Substitutions in a minibinder against an N-acetylmuramoyl-L-alanine amidase

The target is an N-acetylmuramoyl-L-alanine amidase from the FCB group of bacteria, possibly a single domain of it.

Target sequence: MQTCASWLKENRFELPGITDEELEELGGPPEGSVYTRIVKVTRLVLHHSATETGCARVFRCLHRACNGWADIGYHYVIGNGTLSGDGELEKGRPEWAVGAHARRNNDDSIGICLVGNMERHPPTEKQLLALGELMHRLMSDHGIGRGGIYLHGELKECSTHCPGRYFDHDTVDAALAER

Starting binder sequence: NEENIRFKLIARLKRRAGGKIEESILEFSNLTAREARDLKQAIEEVAAMEGDKVKVEIYIIKEAGQ

In silico complex, binder last:
Amino acid sequence: MQTCASWLKENRFELPGITDEELEELGGPPEGSVYTRIVKVTRLVLHHSATETGCARVFRCLHRACNGWADIGYHYVIGNGTLSGDGELEKGRPEWAVGAHARRNNDDSIGICLVGNMERHPPTEKQLLALGELMHRLMSDHGIGRGGIYLHGELKECSTHCPGRYFDHDTVDAALAER
Amino acid sequence: NEENIRFKLIARLKRRAGGKIEESILEFSNLTAREARDLKQAIEEVAAMEGDKVKVEIYIIKEAGQ
Repeated sequence: MQTCASWLKENRFELPGITDEELEELGGPPEGSVYTRIVKVTRLVLHHSATETGCARVFRCLHRACNGWADIGYHYVIGNGTLSGDGELEKGRPEWAVGAHARRNNDDSIGICLVGNMERHPPTEKQLLALGELMHRLMSDHGIGRGGIYLHGELKECSTHCPGRYFDHDTVDAALAER
Repeated sequence: NEENIRFKLIARLKRRAGGKIEESILEFSNLTAREARDLKQAIEEVAAMEGDKVKVEIYIIKEAGQ
């Protein structure tokens, strides 16, 4: 994908050790050195971006620039029609890589982020359809039951309202029921 | 004409980390007006989550020939 490299090629401070060619290869971080491999995926963790607009490509740039992270913290991002399509699934970190999305809960989990501030409104219908499809696939791939799906804020040592009051377990159940 | 107008967004970010100020310039080209607005909003909202650790200045400029 050339979007992130195109967006960063005029960066006046150039990212240390990153060439334009390396940025094009990075739909994510440089090969090999920045990731820790997940031993076993046992949980899904659900997030909202808490921003009303966005997409994975933009969040990758911002997590690097604002948070100082090597790559976007999530494994998947589902768009809301702002900077990516409504219900569009984008990949973040490789599914086998430990994420940076839930303090002390990253080692065995896949982080899924829906674009939007779900303290203010629920996910869109297309986001729920995409979420349901993704959850069913990941549950099958990793042998994860319903009890292995968590909201970010209910995890131990996570002090947050994420993924927002309008994105609760009833929302998760509705997404799973849509197939 | 107006459908062909494109914008560049430049975000100058200053991040305070361990007593040092790190600057980044992010530049996004070939944006429609709507994309520039949505991008500006995303940048502002992400930066706001970091409180005083991150400050951002955003410039939106019509691209050359417009």

Every structure and outcome here reflects a computed view of the interface, and none comes from a laboratory measurement.

What happens when Asp38Asn is made in the binder's helix? The substitution is predicted to destabilize the complex greatly. Asp38 rests against the target's Thr53 and Leu83 and hydrogen-bonds to Thr53 through its own backbone. Asn38 keeps all of this, and also packs against Thr82 and bonds to its backbone. The lost negative charge may matter, but the contacts do not explain the result. The starting sequence remains the working design.

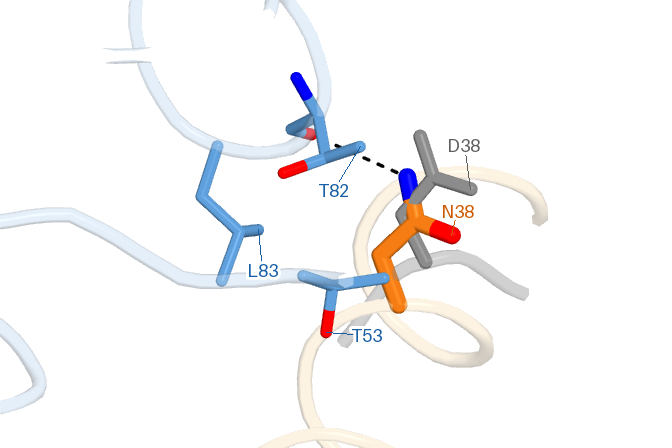
Asp38Asn beside target Thr53, Thr82 and Leu83, with the old side chain gray, the new one orange and target residues blue. Each close-up shows one of several predicted models, with close polar atoms joined by dashes; the text goes by what most predictions agree on, which may be fewer bonds.

How do Leu26Asn and Phe28Thr, together in the binder's second strand, affect the complex? The predicted effect is strongly negative. Leu26 lies against the target's Ala65, while Phe28 has no consistent partner, and the variant cannot be placed reliably on the target. Replacing two hydrophobic side chains with smaller polar ones may weaken both the interface and the binder's fold, though their shares cannot be separated.

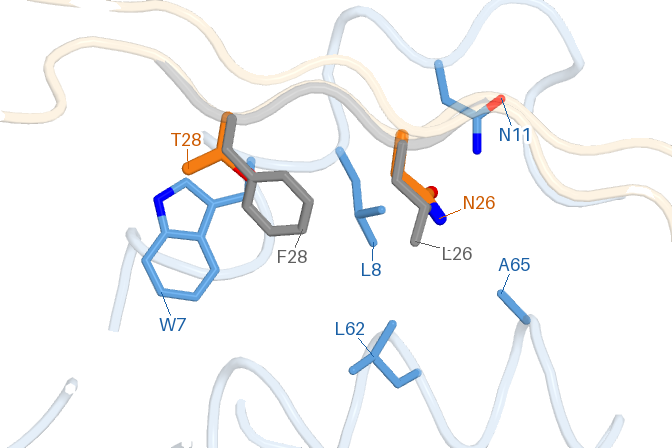
Leu26Asn and Phe28Thr overlaid on the earlier pose, near target Trp7, Leu8, Asn11, Leu62 and Ala65.

What does Phe28Met do by itself? This variant is predicted to bind far more weakly. Methionine keeps the position hydrophobic but trades a rigid ring for a flexible chain, and the binder's placement becomes uncertain. Since Phe28 has no regular contact to lose, its ring may be supporting the binder's own structure.

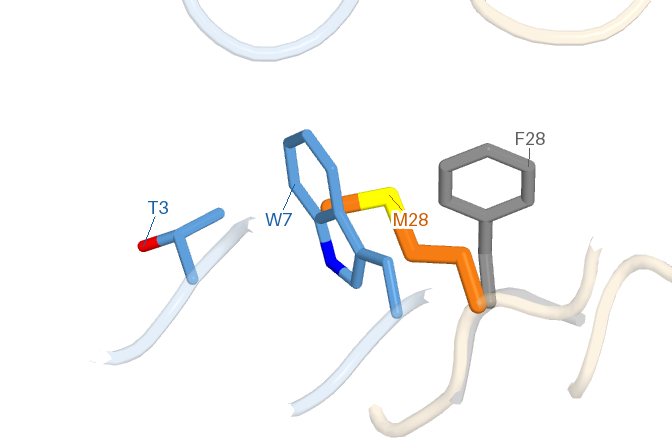
Phe28Met overlaid on the earlier pose, near target Thr3 and Trp7.

How does the binder fare with Glu23Tyr, earlier in the same strand? The modelled interaction gets much weaker. Glu23 makes no lasting contact with the target, and with tyrosine there is no trustworthy pose to inspect. A bulky aromatic group may suit this site poorly, but no contact shows why.

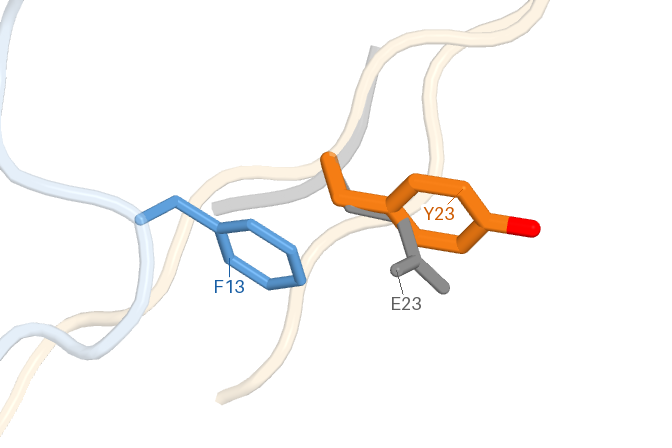
Glu23Tyr overlaid on the earlier pose, near target Phe13.

What is the effect of Gln41Leu in the helix? It is predicted to be very damaging. Gln41 packs against the target's Thr53, whereas the leucine variant has no well-defined position on the target. That target loop is rich in polar residues, so an amide may suit it better than a purely hydrocarbon side chain.

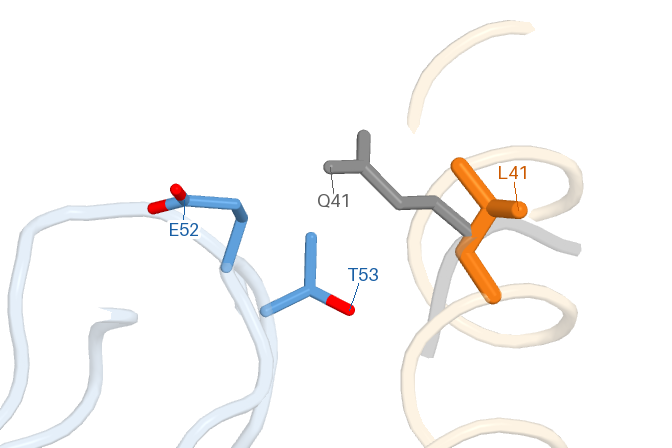
Gln41Leu beside target Glu52 and Thr53.

What follows from Glu50Asp, further along the helix? Predicted binding weakens sharply. Glu50 hydrogen-bonds to the target's Asn67, and with Asp50 the arrangement of the complex is in doubt. Aspartate carries the same charge on a chain one carbon shorter, so it plausibly falls short of Asn67.

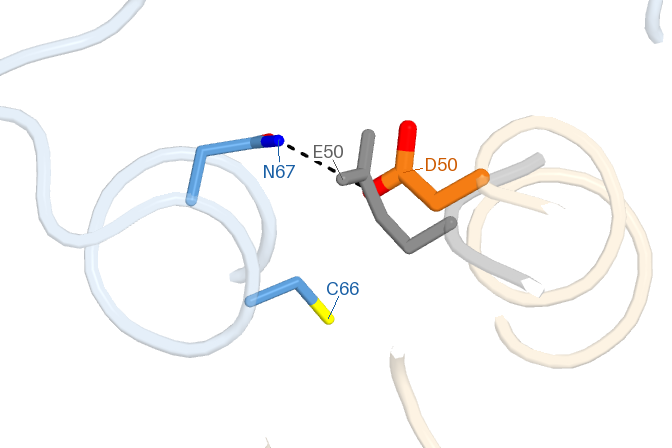
Glu50Asp beside target Cys66 and Asn67.

How does Phe28Tyr compare with the working design? It is predicted to destabilize the complex severely. As with the other replacements of this phenylalanine, no dependable pose emerges. Tyrosine keeps the ring and adds only a hydroxyl, which suggests that the site needs both the shape and the nonpolar character of phenylalanine.

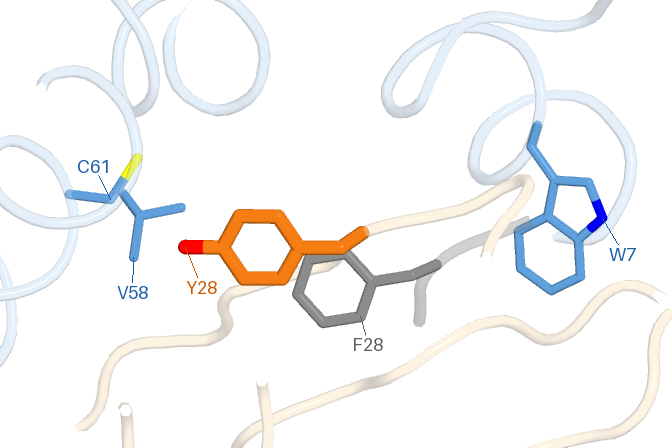
Phe28Tyr near target Trp7, Val58 and Cys61.

What comes of combining Glu23Ile in the second strand with Asp38Glu in the helix? The pair is predicted to bind much more weakly. Glu23 has no stable partner, Asp38 sits against the target's Thr53 and Leu83, and the variant's contacts are too uncertain to read. The longer acid could crowd that patch, or position 23 could disfavor hydrophobic residues. None of the substitutions so far is carried forward.

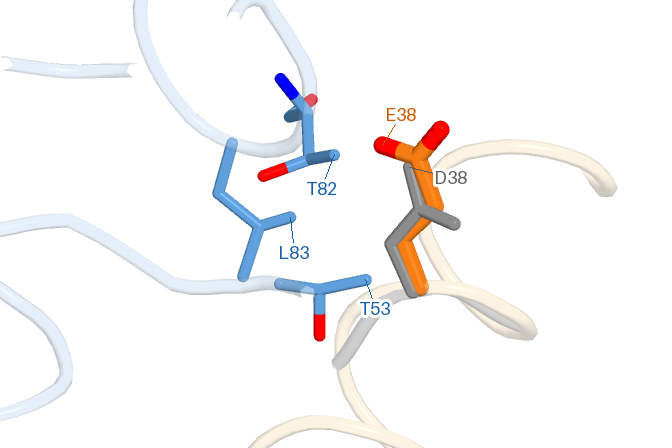
Asp38Glu overlaid on the earlier pose, near target Thr53, Thr82 and Leu83.

What does Ser29Glu, in the loop after the second strand, do? The modelled interaction gets stronger. Ser29 has no regular contact with the target, while Glu29 just grazes its Lys9. Attraction between opposite charges could help, although so faint a contact is thin evidence for a cause. Glu29 joins the working design.

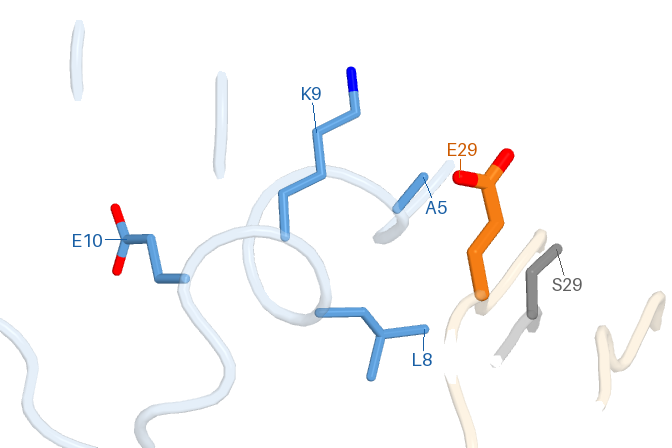
Ser29Glu near target Ala5, Leu8, Lys9 and Glu10.

How does the complex respond to Glu35Asp in the helix? The substitution is predicted to be tolerated, with no clear gain. Glu35 only brushes the target's Leu83, and Asp35 brushes both Thr82 and Leu83 as the binder shifts position. Such marginal contact probably makes the acid's length unimportant. The working design keeps Glu35.

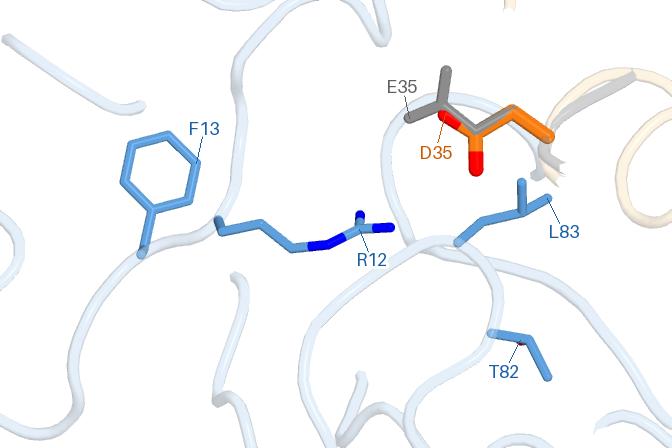
Glu35Asp near target Arg12, Phe13, Thr82 and Leu83.

What happens when the helix takes both Ala42Thr and Ala47Val? Together they are predicted to stabilize the complex. Ala42 hydrogen-bonds to the target's Thr53 through its own backbone. Thr42 keeps that bond, adds bonds to the Thr53 side chain and the backbone of Thr53 and Gly54, and packs against Thr53, Gly54, Val58 and Phe59. Threonine's hydroxyl and methyl seem well matched to a spot where a polar loop meets hydrophobic residues. Val47, like Ala47, only skims the target's Cys66. The contacts point toward Thr42, but neither substitution is tested alone, and both are carried forward.

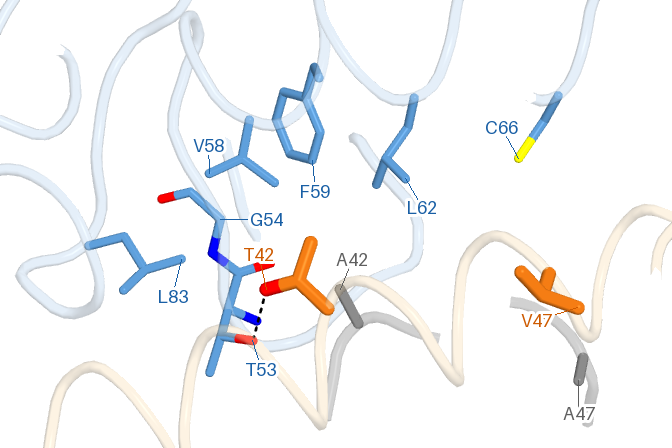
Ala42Thr and Ala47Val near target Thr53, Gly54, Val58, Phe59, Leu62, Cys66 and Leu83.

What results from the loop reversion Glu29Ser together with Thr42Leu in the helix? The predicted effect is negative. Neither residue at position 29 holds a steady contact in this comparison. Leu42 spreads further than threonine, also reaching the target's Thr51 and Leu62, but loses the hydrogen bonds to Thr53 and Gly54. The binder's Phe28 also comes away from the target's Cys61. Extra bulk may be a poor trade for those bonds, though undoing the earlier gain at position 29 could also account for the decline. Glu29 and Thr42 stay.

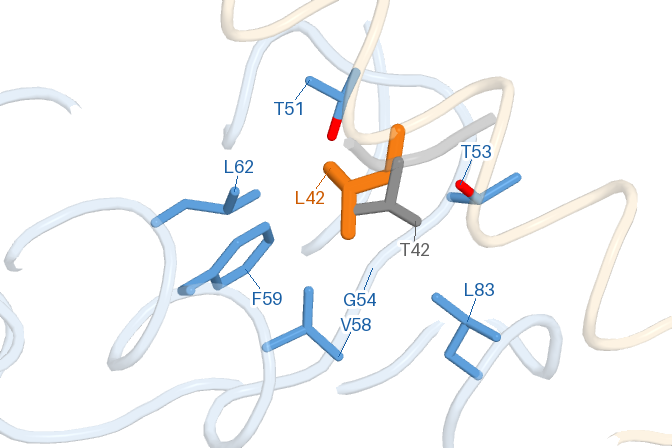
Thr42Leu near target Thr51, Thr53, Gly54, Val58, Phe59, Leu62 and Leu83.

How does Glu50His affect the interaction? This variant is predicted to bind more tightly. The hydrogen bond from Glu50 to the target's Asn67 gives way to packing of the histidine against both Cys66 and Asn67. Taken with the aspartate result, this suggests that the position needs enough reach or surface to meet the end of this target helix, and that negative charge is dispensable. His50 enters the working design.

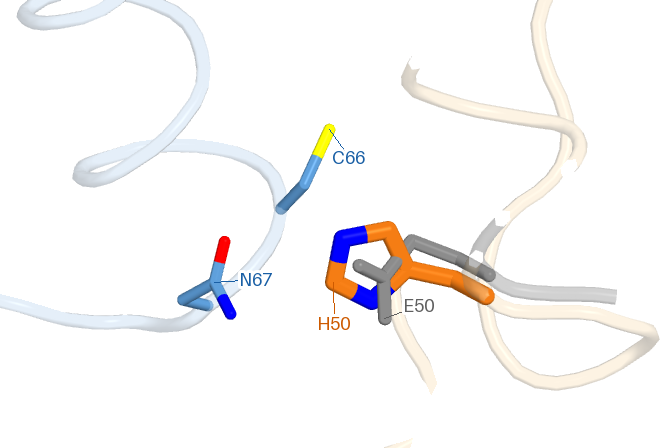
Glu50His beside target Cys66 and Asn67.

What does Glu35Asp do in this updated working design? The modelled interaction is again about the same. Asp35 now packs against the target's Leu83, which Glu35 only grazes, and the binder's Ser24 gains contact with the target's Ala65. These added contacts bring no evident benefit, so Glu35 is retained.

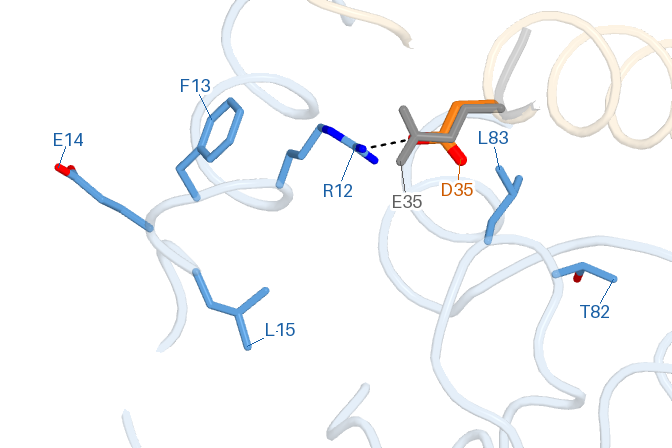
Glu35Asp near target Arg12, Phe13, Glu14, Leu15, Thr82 and Leu83.

What is the effect of Glu23Asn in the second strand? Predicted binding is essentially unchanged. Glu23 now makes glancing contact with the target's Met1, and Asn23 has no consistent partner. The charge therefore seems unnecessary. The earlier losses with tyrosine and isoleucine might reflect their hydrophobicity, but both arose in the starting design, and isoleucine came with another substitution. Glu23 stays.

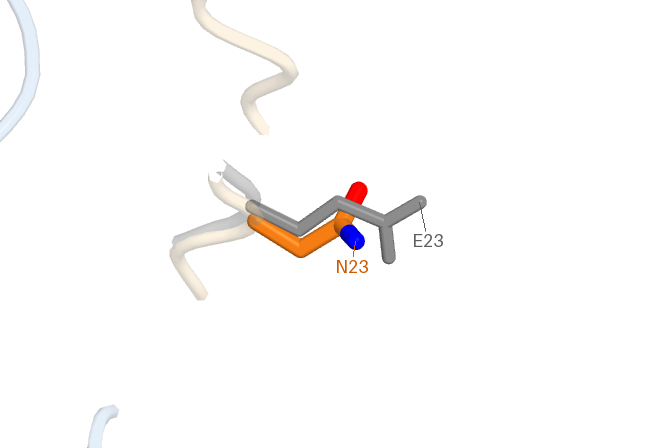
Glu23Asn, with no target residue close enough to be drawn.

How does the helix substitution Glu45Gln fare? Its predicted effect is neutral. Both side chains lie against the target's Thr51 and hydrogen-bond to the backbone of Glu52. An amide of the same length can evidently fill the acid's role, and the working design keeps Glu45.

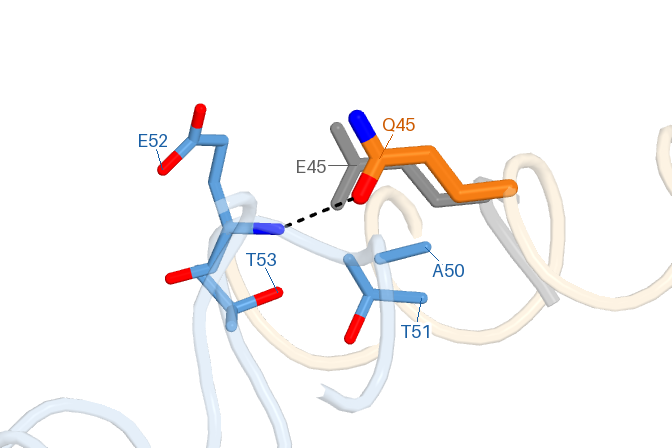
Glu45Gln beside target Ala50, Thr51, Glu52 and Thr53.

The best design overall carries Ser29Glu, Ala42Thr, Ala47Val and Glu50His. It has a confidently modelled interface and is predicted to bind far more tightly than the starting design.

Final binder sequence: NEENIRFKLIARLKRRAGGKIEESILEFENLTAREARDLKQTIEEVVAMHGDKVKVEIYIIKEAGQ

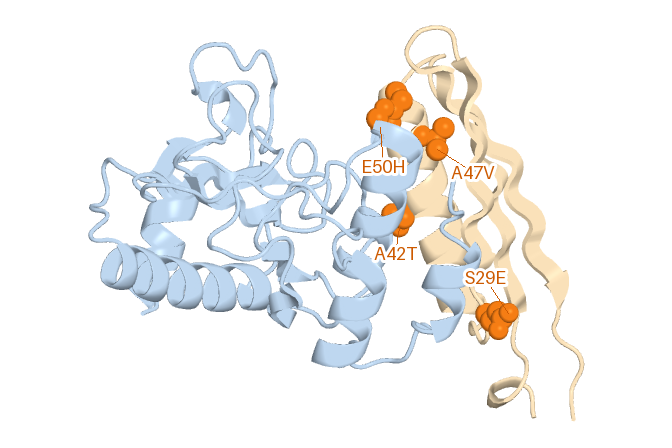
The whole final complex, with the target pale blue, the binder pale orange and side chains that differ from the start as orange spheres.

The predictions favor a binder helix that combines polar contacts with hydrophobic packing. Along the target's loop from Ala50 to Gly54, they favor the binder's Asp38, a small hydrogen-bonding residue such as Thr42, glutamine over leucine at 41, and either glutamate or glutamine at 45. The binder's hydrophobic Leu39, Ile43 and Val46 cover the target's Val58, Leu62 and Leu83, while Arg34 and Met49 meet the target's Thr82 and Ala50, though none of these binder positions is varied. At the target's Cys66 and Asn67, histidine is the preferred residue at binder position 50, flanked by Arg15 and Val54.

On the binder's second strand, the predictions favor keeping Leu26, which ends up against the target's Cys4, Cys61 and Ala65, and Phe28, which rests on the target's Leu8. Glutamate is preferred to serine at 29, while position 35 accepts either acid and position 23 accepts glutamate or asparagine. The predictions argue against replacing Phe28 or Asp38, shortening residue 50 to aspartate, or putting hydrophobic residues at 23 or 41, and they give no support to leucine at 42. Additional contacts alone do not ensure a stronger modelled interaction.